# Mutations in an antibody Fv designed against quinol monooxygenase

The target was quinol monooxygenase from Actinomycetes: MATIVSATWIAIEGHEGTVAESLQSLVEATHAEPGNLVYEVYVDDAEPRVFRIFEKYVDDDAFQAHIDSPHFSEYGTLGAIPHLEGRERRTFRAL

The starting Fv, with VH and VL each numbered sequentially, was: VH: QVQLVQSGAEVKKPGSSVKVSCKASGYTISDYLMHWVRQAPGQGLEWIGYINPGRKKIEYNQNFKDKATITADESTNTAYMELSSLRSEDTAFYFCARGNDVIDYWGQGTTVTVSS VL: DIQLTQSPSSLSASVGDRVTMSCKSSQSLNILGIPVDNLAWYQQKPGKAPKLLIYWVSSLASGVPSRFSGSGSGTDFTLTISSLQPEDIATYYCHQDAYPYTFGGGTKLEIK

In silico complex, binder last:
């Protein structure tokens, strides 16, 4: 059963560029994961601090592998997350 | 298997300093944040700060920025926290903890006792 | 800084009971109209390090029994144990998981 995730990362004011840079690298690296099916990031047109992340993985183990990956560590944990004021995540199932 | 092993208990006199170590195994410390957390006897948890070893950035709780100095040595996979000008109210358990997406793994804790 | 107030400070219940404890933040965890998930729960047994139970408000950490659940938004968050077990004796802390990384004062859970 595919694991579907929607996440929102909200940058600290003035940190938008740092977050965007890290997310661009994270997108590129995540596409190389054998279990990743979709990884797309968007910036809100009206609010440059708001980044939306859409993710799809073959199963829950593949999603956990993404979180545990060196590139999530480098670009997510180290690169972006310290520059976030807040974040949220929701999981979904396909109809 | 991720493991954080801290240095042993310390008994110190007021006015001295102490350096607590936190050696990581099962992962490379430059890939994650390392937080430090204090727990005074019978009290709750208090965040001291973190080091981002991969980006060479350190962030402190304002209450600790004149008390604590956080460092890391990537060649030994070890993080450190030094407490200076020790006072009796610095008596506490001190924990290191790995910051992934959330704080996920904790060291066993180091007791620092400050007494005359 | 966001202050977290946990209630009750201590709680006594019987094995099998449904247990609920509260964490209230001094500021809404809603940023730019978006409810954010910067809240986690930790279990700490006497003489031990804290252990992650719940992250992102309601996500169960690996190896945590399904009797534990988290919920809430805004200023009000809840940890629930659906059927209390003897091994659940501990102090439970909520944690605001973004700078400046704050903890609640804890709820001490005892078995009658």
């Amino acid at each position: 059963m595919a694991t579907i995730v929607s996440a929102t990362w909200i940058a600290i004011e003035g940190h938008e560029g740092t977050v965007a840079e890290s997310l661009q690298s994270l997108v590129e690296a995540t596409h190389a994961e054998p279990g990743n099916l979709v990884y797309e990031v968007y910036v809100d047109d009206a609010e440059p601090r708001v980044f939306r992340i859409f993710e799809k993985y073959v199963d829950d183990d593949a999603f956990q592998a993404h979180i545990d990956s060196p590139h999530f560590s480098e670009y997510g944990t180290l690169g972006a997350i310290p520059h976030l004021e807040g974040r949220e995540r929701r999981t979904f199932r396909a109809l | 298997q991720v493991q954080l092993v801290q240095s042993g208990a310390e008994v110190k006199k007021p006015g001295s300093s102490v350096k607590v170590s936190c050696k990581a195994s099962g992962y490379t410390i430059s890939d994650y944040l390392m937080h430090w957390v204090r727990q005074a006897p019978g009290q709750g948890l208090e965040w001291i700060g973190y080091i981002n070893p991969g980006r060479k950035k350190i962030e402190y709780n304002q209450n600790f920025k004149d008390k604590a100095t956080i460092t890391a040595d990537e060649s030994t996979n070890t993080a450190y926290m030094e407490l200076s000008s020790l006072r009796s109210e610095d008596t506490a358990f001190y924990f290191c903890a790995r910051g992934n997406d959330v704080i996920d793994y904790w060291g066993q804790g180091t007791t620092v006792t400050v007494s005359s | 800084d966001i202050q977290l107030t946990q209630s009750p400070s201590s709680l006594s219940a019987s094995v099998g009971d449904r247990v609920t404890m509260s964490c209230k933040s001094s500021q809404s965890l809603n940023i730019l109209g978006i409810p954010v998930d910067n809240l986690a729960w930790y279990q700490q047994k006497p003489g031990k390090a804290p252990k992650l139970l719940i992250y992102w408000v309601s996500s169960l950490a690996s190896g945590v029994p399904s009797r534990f659940s988290g919920s809430g938004s805004g200023t009000d968050f809840t940890l629930t144990i659906s059927s209390l077990q003897p091994e659940d004796i501990a102090t439970y802390y909520c944690h605001q998981d973004a700078y400046p990384y704050t903890f609640g004062g804890g709820t001490k859970l005892e078995i009658k």

All structures and binding outcomes described here were predicted by computation, and none was measured in an experiment.

## Round 1: VH Gly54 to Lys

Once VH Gly54 was changed to Lys, the Fv was predicted to grip the target more tightly than the starting design. Glycine had only grazed target Leu78, whereas lysine packed against it, suggesting that the long aliphatic stem supplied useful nonpolar surface. This variant became the current lead.

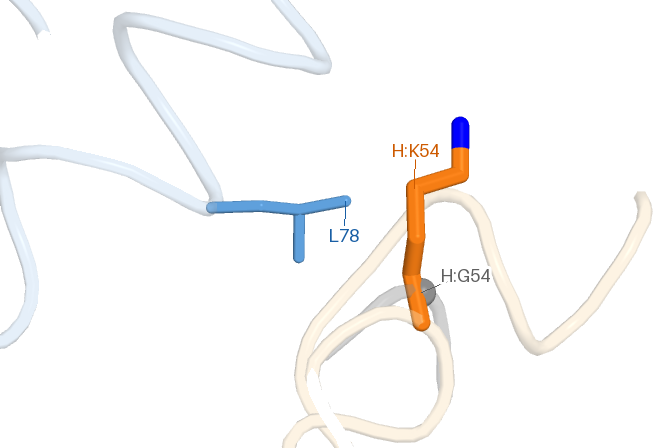
VH Gly54 to Lys beside target Leu78, with the old side chain in gray, the new one in orange and target residues in blue. Only one of the repeated predictions is pictured each time, with dashes for its possible hydrogen bonds; some don't hold up in repeat predictions, and the text doesn't count them.

## Round 2: VL Ile34 to Lys

VL Ile34 to Lys was predicted to reduce affinity sharply compared with the current lead. Isoleucine had rested on target Thr8, Ile10 and Val50, while the lysine variant could not be placed reliably. A charge was probably ill suited to this largely nonpolar strand surface, and the mutation was dropped.

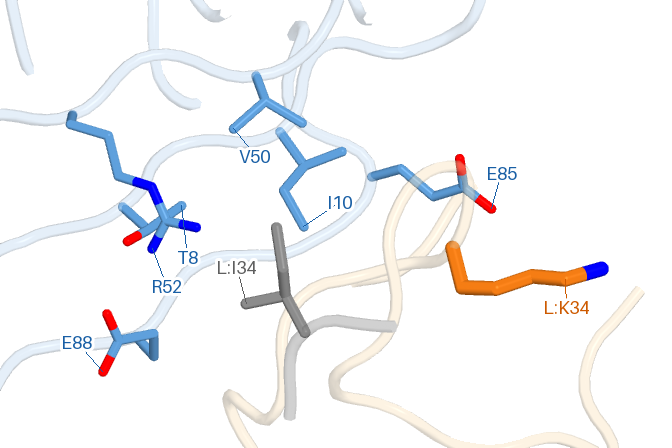
VL Ile34 to Lys, overlaid on the earlier pose, with target Thr8, Ile10, Val50, Arg52, Glu85 and Glu88.

## Round 3: VL Pro35 to Leu

The computed effect of VL Pro35 to Leu on binding was strongly unfavorable. Proline had made only marginal contact with target Glu88, and the variant gave no dependable pose, so the contacts left the loss unexplained. The current lead stood.

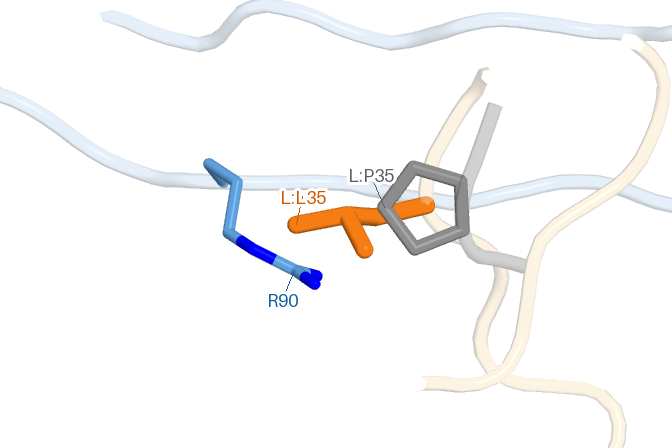
VL Pro35 to Leu, with target Arg90.

## Round 4: VH Asp31 to Pro

Checked in silico, VH Asp31 to Pro looked like a downgrade and was not kept. Its backbone hydrogen bond to target Ser73 survived, and VH Lys54 gained a salt bridge with target Glu74. However, VH Asn52 and Arg55 lost their hydrogen bonds to the backbone of target Leu78 and Glu74, respectively. The rigid proline may have shifted how the neighboring loop met the helix.

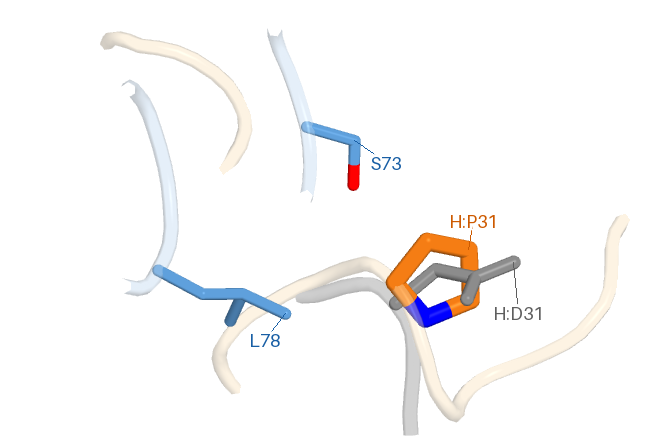
VH Asp31 to Pro, with target Ser73 and Leu78.

## Round 5: VH Asp31 to Gly

With VH Asp31 changed to Gly, affinity was expected to stay about level with the current lead. The hydrogen bond to target Ser73 came from the backbone and persisted without a side chain, while VH Lys54 gained packing against target Glu74. Aspartate was retained.

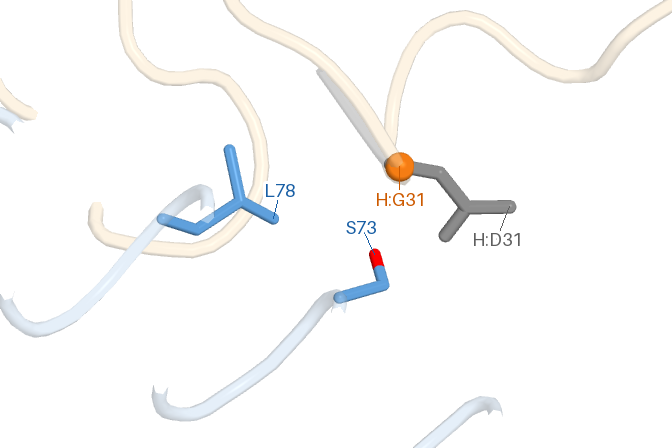
VH Asp31 to Gly, with target Ser73 and Leu78.

## Round 6: VL Pro35 to Asp

Once VL Pro35 became Asp, the modelled Fv held the target more tightly than the current lead did. Aspartate, like proline, merely brushed target Glu88. Elsewhere, VH Lys54 settled against target Glu74, and VL Leu32 lost its packing with target Arg49. These shifts did not clearly explain the gain, and removing proline was evidently not enough, since leucine had fared so poorly here. The mutation was carried forward.

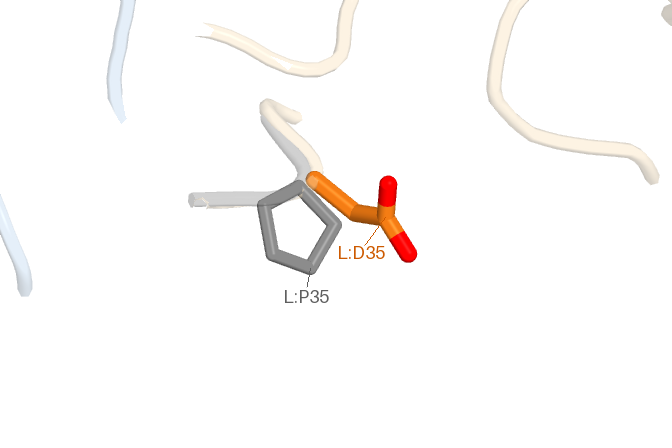
VL Pro35 to Asp, with no target residue near enough to be drawn.

## Round 7: VH Val102 to Ile

Compared with the current lead, VH Val102 to Ile was predicted to reduce affinity. Valine had no consistent target contact, and isoleucine only just reached target Arg87. VL Asp97 gained a salt bridge with that arginine, VL Ile34 gained packing with target Glu88, and VL Asp37 no longer lay close to that glutamate's like charge. These seemingly helpful changes did not account for the decline, and valine stayed.

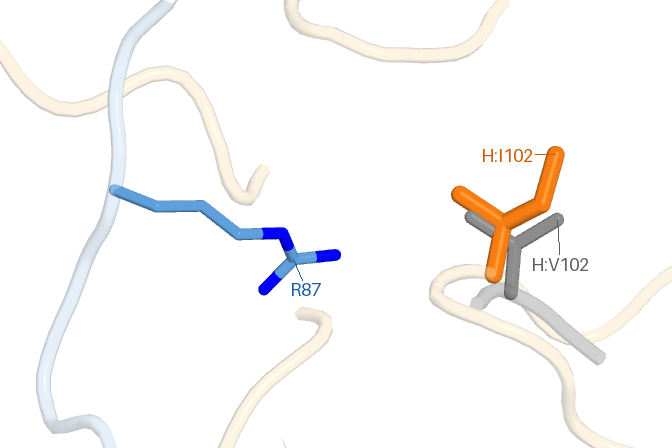
VH Val102 to Ile, with target Arg87.

## Round 8: VL Leu32 to Phe

VL Leu32 to Phe had a markedly unfavorable predicted effect on binding and was discarded. Leucine had leaned on target Glu47, whereas phenylalanine also reached target Ile10, Arg49 and Val50, and VL Ile34 gained contact with target Glu88. Broader contact thus brought no benefit, perhaps because the ring crowded a patch already covered by VL Ile31 and Ile34.

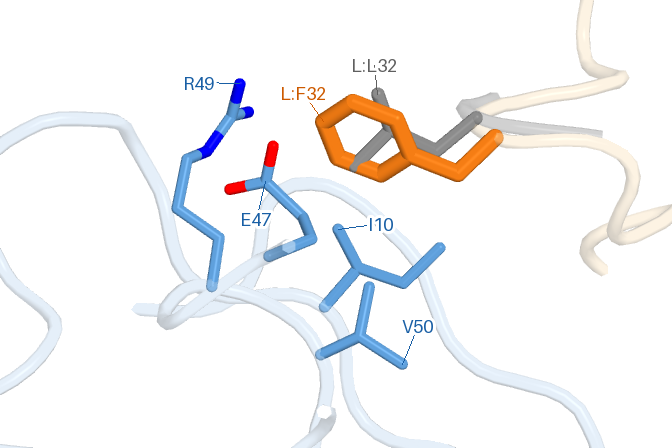
VL Leu32 to Phe, with target Ile10, Glu47, Arg49 and Val50.

## Round 9: VH Asp101 to Glu

VH Asp101 to Glu was predicted to make the Fv stickier toward the target. Glutamate kept the backbone hydrogen bond and salt bridge that aspartate had made with target Arg87, added a salt bridge with target Arg89, and packed against target Phe72. The extra methylene presumably gave the carboxylate enough reach to engage both arginines. The mutation joined VH Lys54 and VL Asp35 in the current lead.

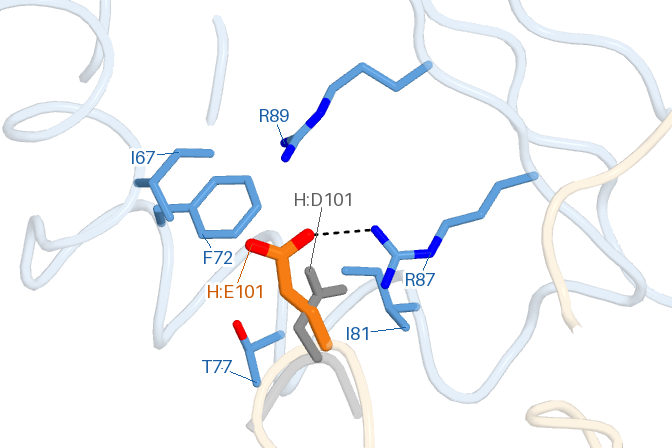
VH Asp101 to Glu, with target Ile67, Phe72, Thr77, Ile81, Arg87 and Arg89.

## Round 10: VL Asp37 to Asn

In silico, VL Asp37 to Asn appeared to be a major downgrade. Both residues hydrogen bonded to the backbone of target Arg87 and Arg89 and lay against target Glu88. VL Asn38 lost its hydrogen bond to the backbone of target Glu85, although target Arg87 gained packing from VL Trp56 and a salt bridge from VL Asp97. The lost bond, or the removal of negative charge beside an arginine-rich strand, may have outweighed those additions. Aspartate remained.

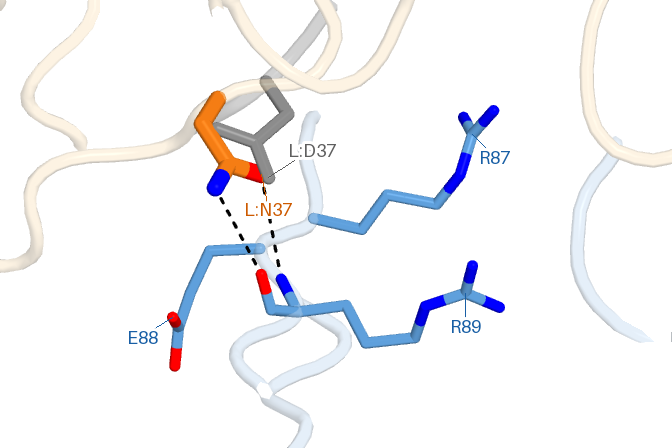
VL Asp37 to Asn, with target Arg87, Glu88 and Arg89.

## Round 11: VL Leu32 to Thr

With VL Leu32 changed to Thr, affinity was expected to fall far below that of the current lead. Leucine had packed against target Glu47, but no trustworthy pose emerged for the variant, which was set aside. Together with the phenylalanine result, this suggested a narrow preference for leucine's size and shape.

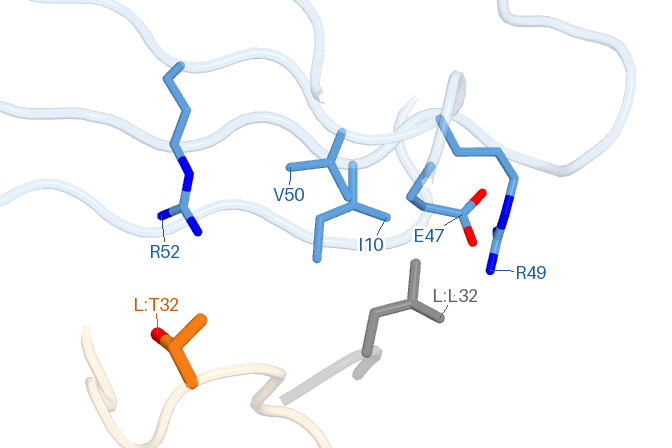
VL Leu32 to Thr, overlaid on the earlier pose, with target Ile10, Glu47, Arg49, Val50 and Arg52.

## Round 12: VH Leu33 to Met

Once VH Leu33 was changed to Met, the predicted grip was looser than that of the current lead. Leucine had spanned target Leu78 and Pro82, whereas methionine kept only the packing with Pro82. The branched side chain probably fitted this nonpolar surface better, and it was retained.

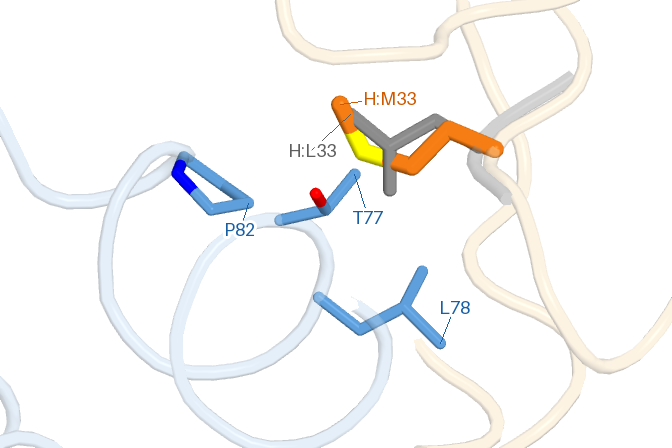
VH Leu33 to Met, with target Thr77, Leu78 and Pro82.

## Round 13: VL Ile34 to Leu

VL Ile34 to Leu was predicted to reduce affinity greatly relative to the current lead and was rejected. Leucine still met target Thr8 and Ile10 but lost isoleucine's packing with target Val50. Hydrophobicity alone therefore seemed insufficient, and the position of the side-chain branch appeared to matter.

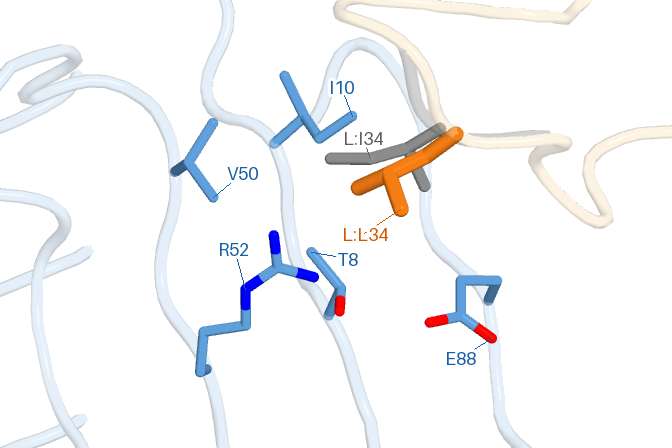
VL Ile34 to Leu, with target Thr8, Ile10, Val50, Arg52 and Glu88.

## Round 14: VH Gly99 to Gln

The computed effect of VH Gly99 to Gln on binding was essentially null. Glycine had skimmed target Thr77, and glutamine lightly touched both it and target Ile81. VH Asn100 gained a hydrogen bond to target Thr77, and VH Glu101 gained packing with target Ile67. These additions brought no evident advantage, and the current lead was unchanged.

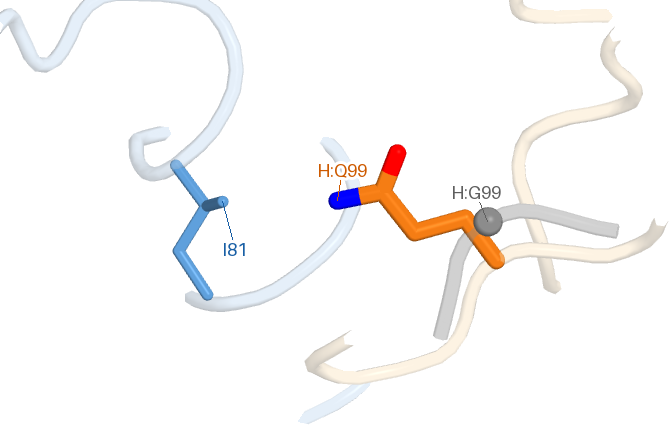
VH Gly99 to Gln, with target Ile81.

## Round 15: VH Asp31 to Gly

VH Asp31 to Gly, now made alongside VL Asp35 and VH Glu101, was predicted to leave the Fv less sticky than the current lead. The backbone hydrogen bond to target Ser73 again persisted, and VH Lys54 gained a salt bridge with target Glu74, so the contacts offered no clear cause. Because the same mutation had been neutral earlier, its effect apparently depended on the surrounding sequence. It was not adopted.

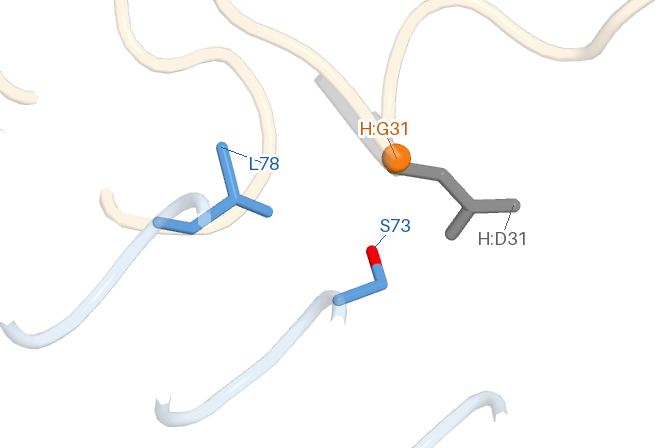
VH Asp31 to Gly, with target Ser73 and Leu78.

## Round 16: VH Tyr50 to Phe

Assessed computationally, VH Tyr50 to Phe looked like a severe downgrade and was not kept. Tyrosine had made only glancing contact with target Pro82, and the variant could not be positioned with confidence. The hydroxyl may have supported the Fv's own loop structure, but the target contacts did not reveal its role.

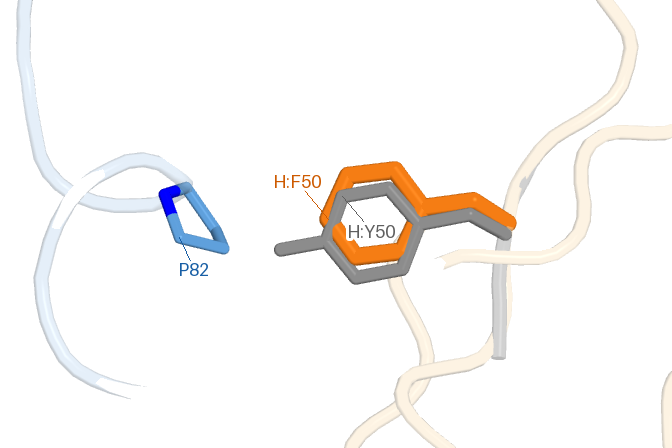
VH Tyr50 to Phe, overlaid on the earlier pose, with target Pro82.

## The design with VH Gly54 to Lys, VL Pro35 to Asp and VH Asp101 to Glu

The best design overall emerged in round 9 and combined these three mutations. It was predicted to bind far better than the starting Fv, with moderate confidence in the modelled interface.

Its sequence was: VH: QVQLVQSGAEVKKPGSSVKVSCKASGYTISDYLMHWVRQAPGQGLEWIGYINPKRKKIEYNQNFKDKATITADESTNTAYMELSSLRSEDTAFYFCARGNEVIDYWGQGTTVTVSS VL: DIQLTQSPSSLSASVGDRVTMSCKSSQSLNILGIDVDNLAWYQQKPGKAPKLLIYWVSSLASGVPSRFSGSGSGTDFTLTISSLQPEDIATYYCHQDAYPYTFGGGTKLEIK

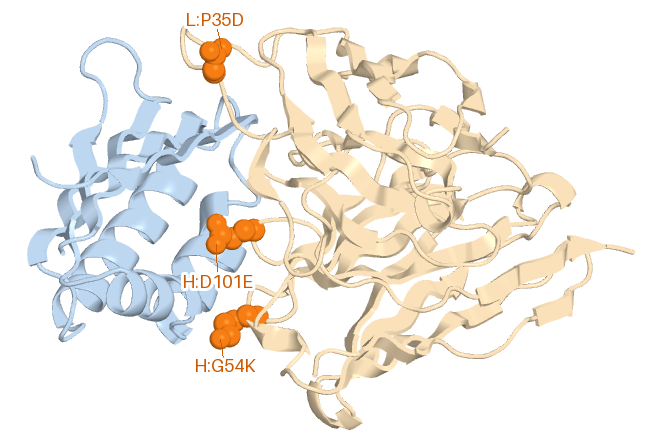
The whole final complex, with the target in pale blue, the Fv in pale orange, and VH Lys54, VH Glu101 and VL Asp35 as orange spheres.

Along the target strand from Glu85 to Arg89, the predictions favored backbone hydrogen bonding from VL Asp37 and Asn38, with an acid at VL position 37 and packing from VL Val36 and Trp56. They also favored the longer acid at VH position 101, which reached target Arg87 and Arg89. On the target patch of Thr8, Ile10 and Val50, they favored the beta-branched VL Ile34, with VL Ile31 nearby and VL Leu32 against target Glu47. Along the target stretch from Ser73 to Pro82, they favored a branched hydrophobe at VH position 33 and lysine's long side chain at VH position 54, alongside hydrogen bonds from VH Asp31, Asn52 and Arg55.

The predictions disfavored charge or altered branching at VL position 34, a ring or small polar residue at VL position 32, and a neutral amide at VL position 37. Proline at VH position 31 was also disfavored, as was glycine there in the final sequence. Even where target contact was slight or absent, they favored Asp and strongly disfavored Leu at VL position 35, and preferred VH Tyr50 to Phe and VH Val102 to Ile, keeping the original residue at both VH sites.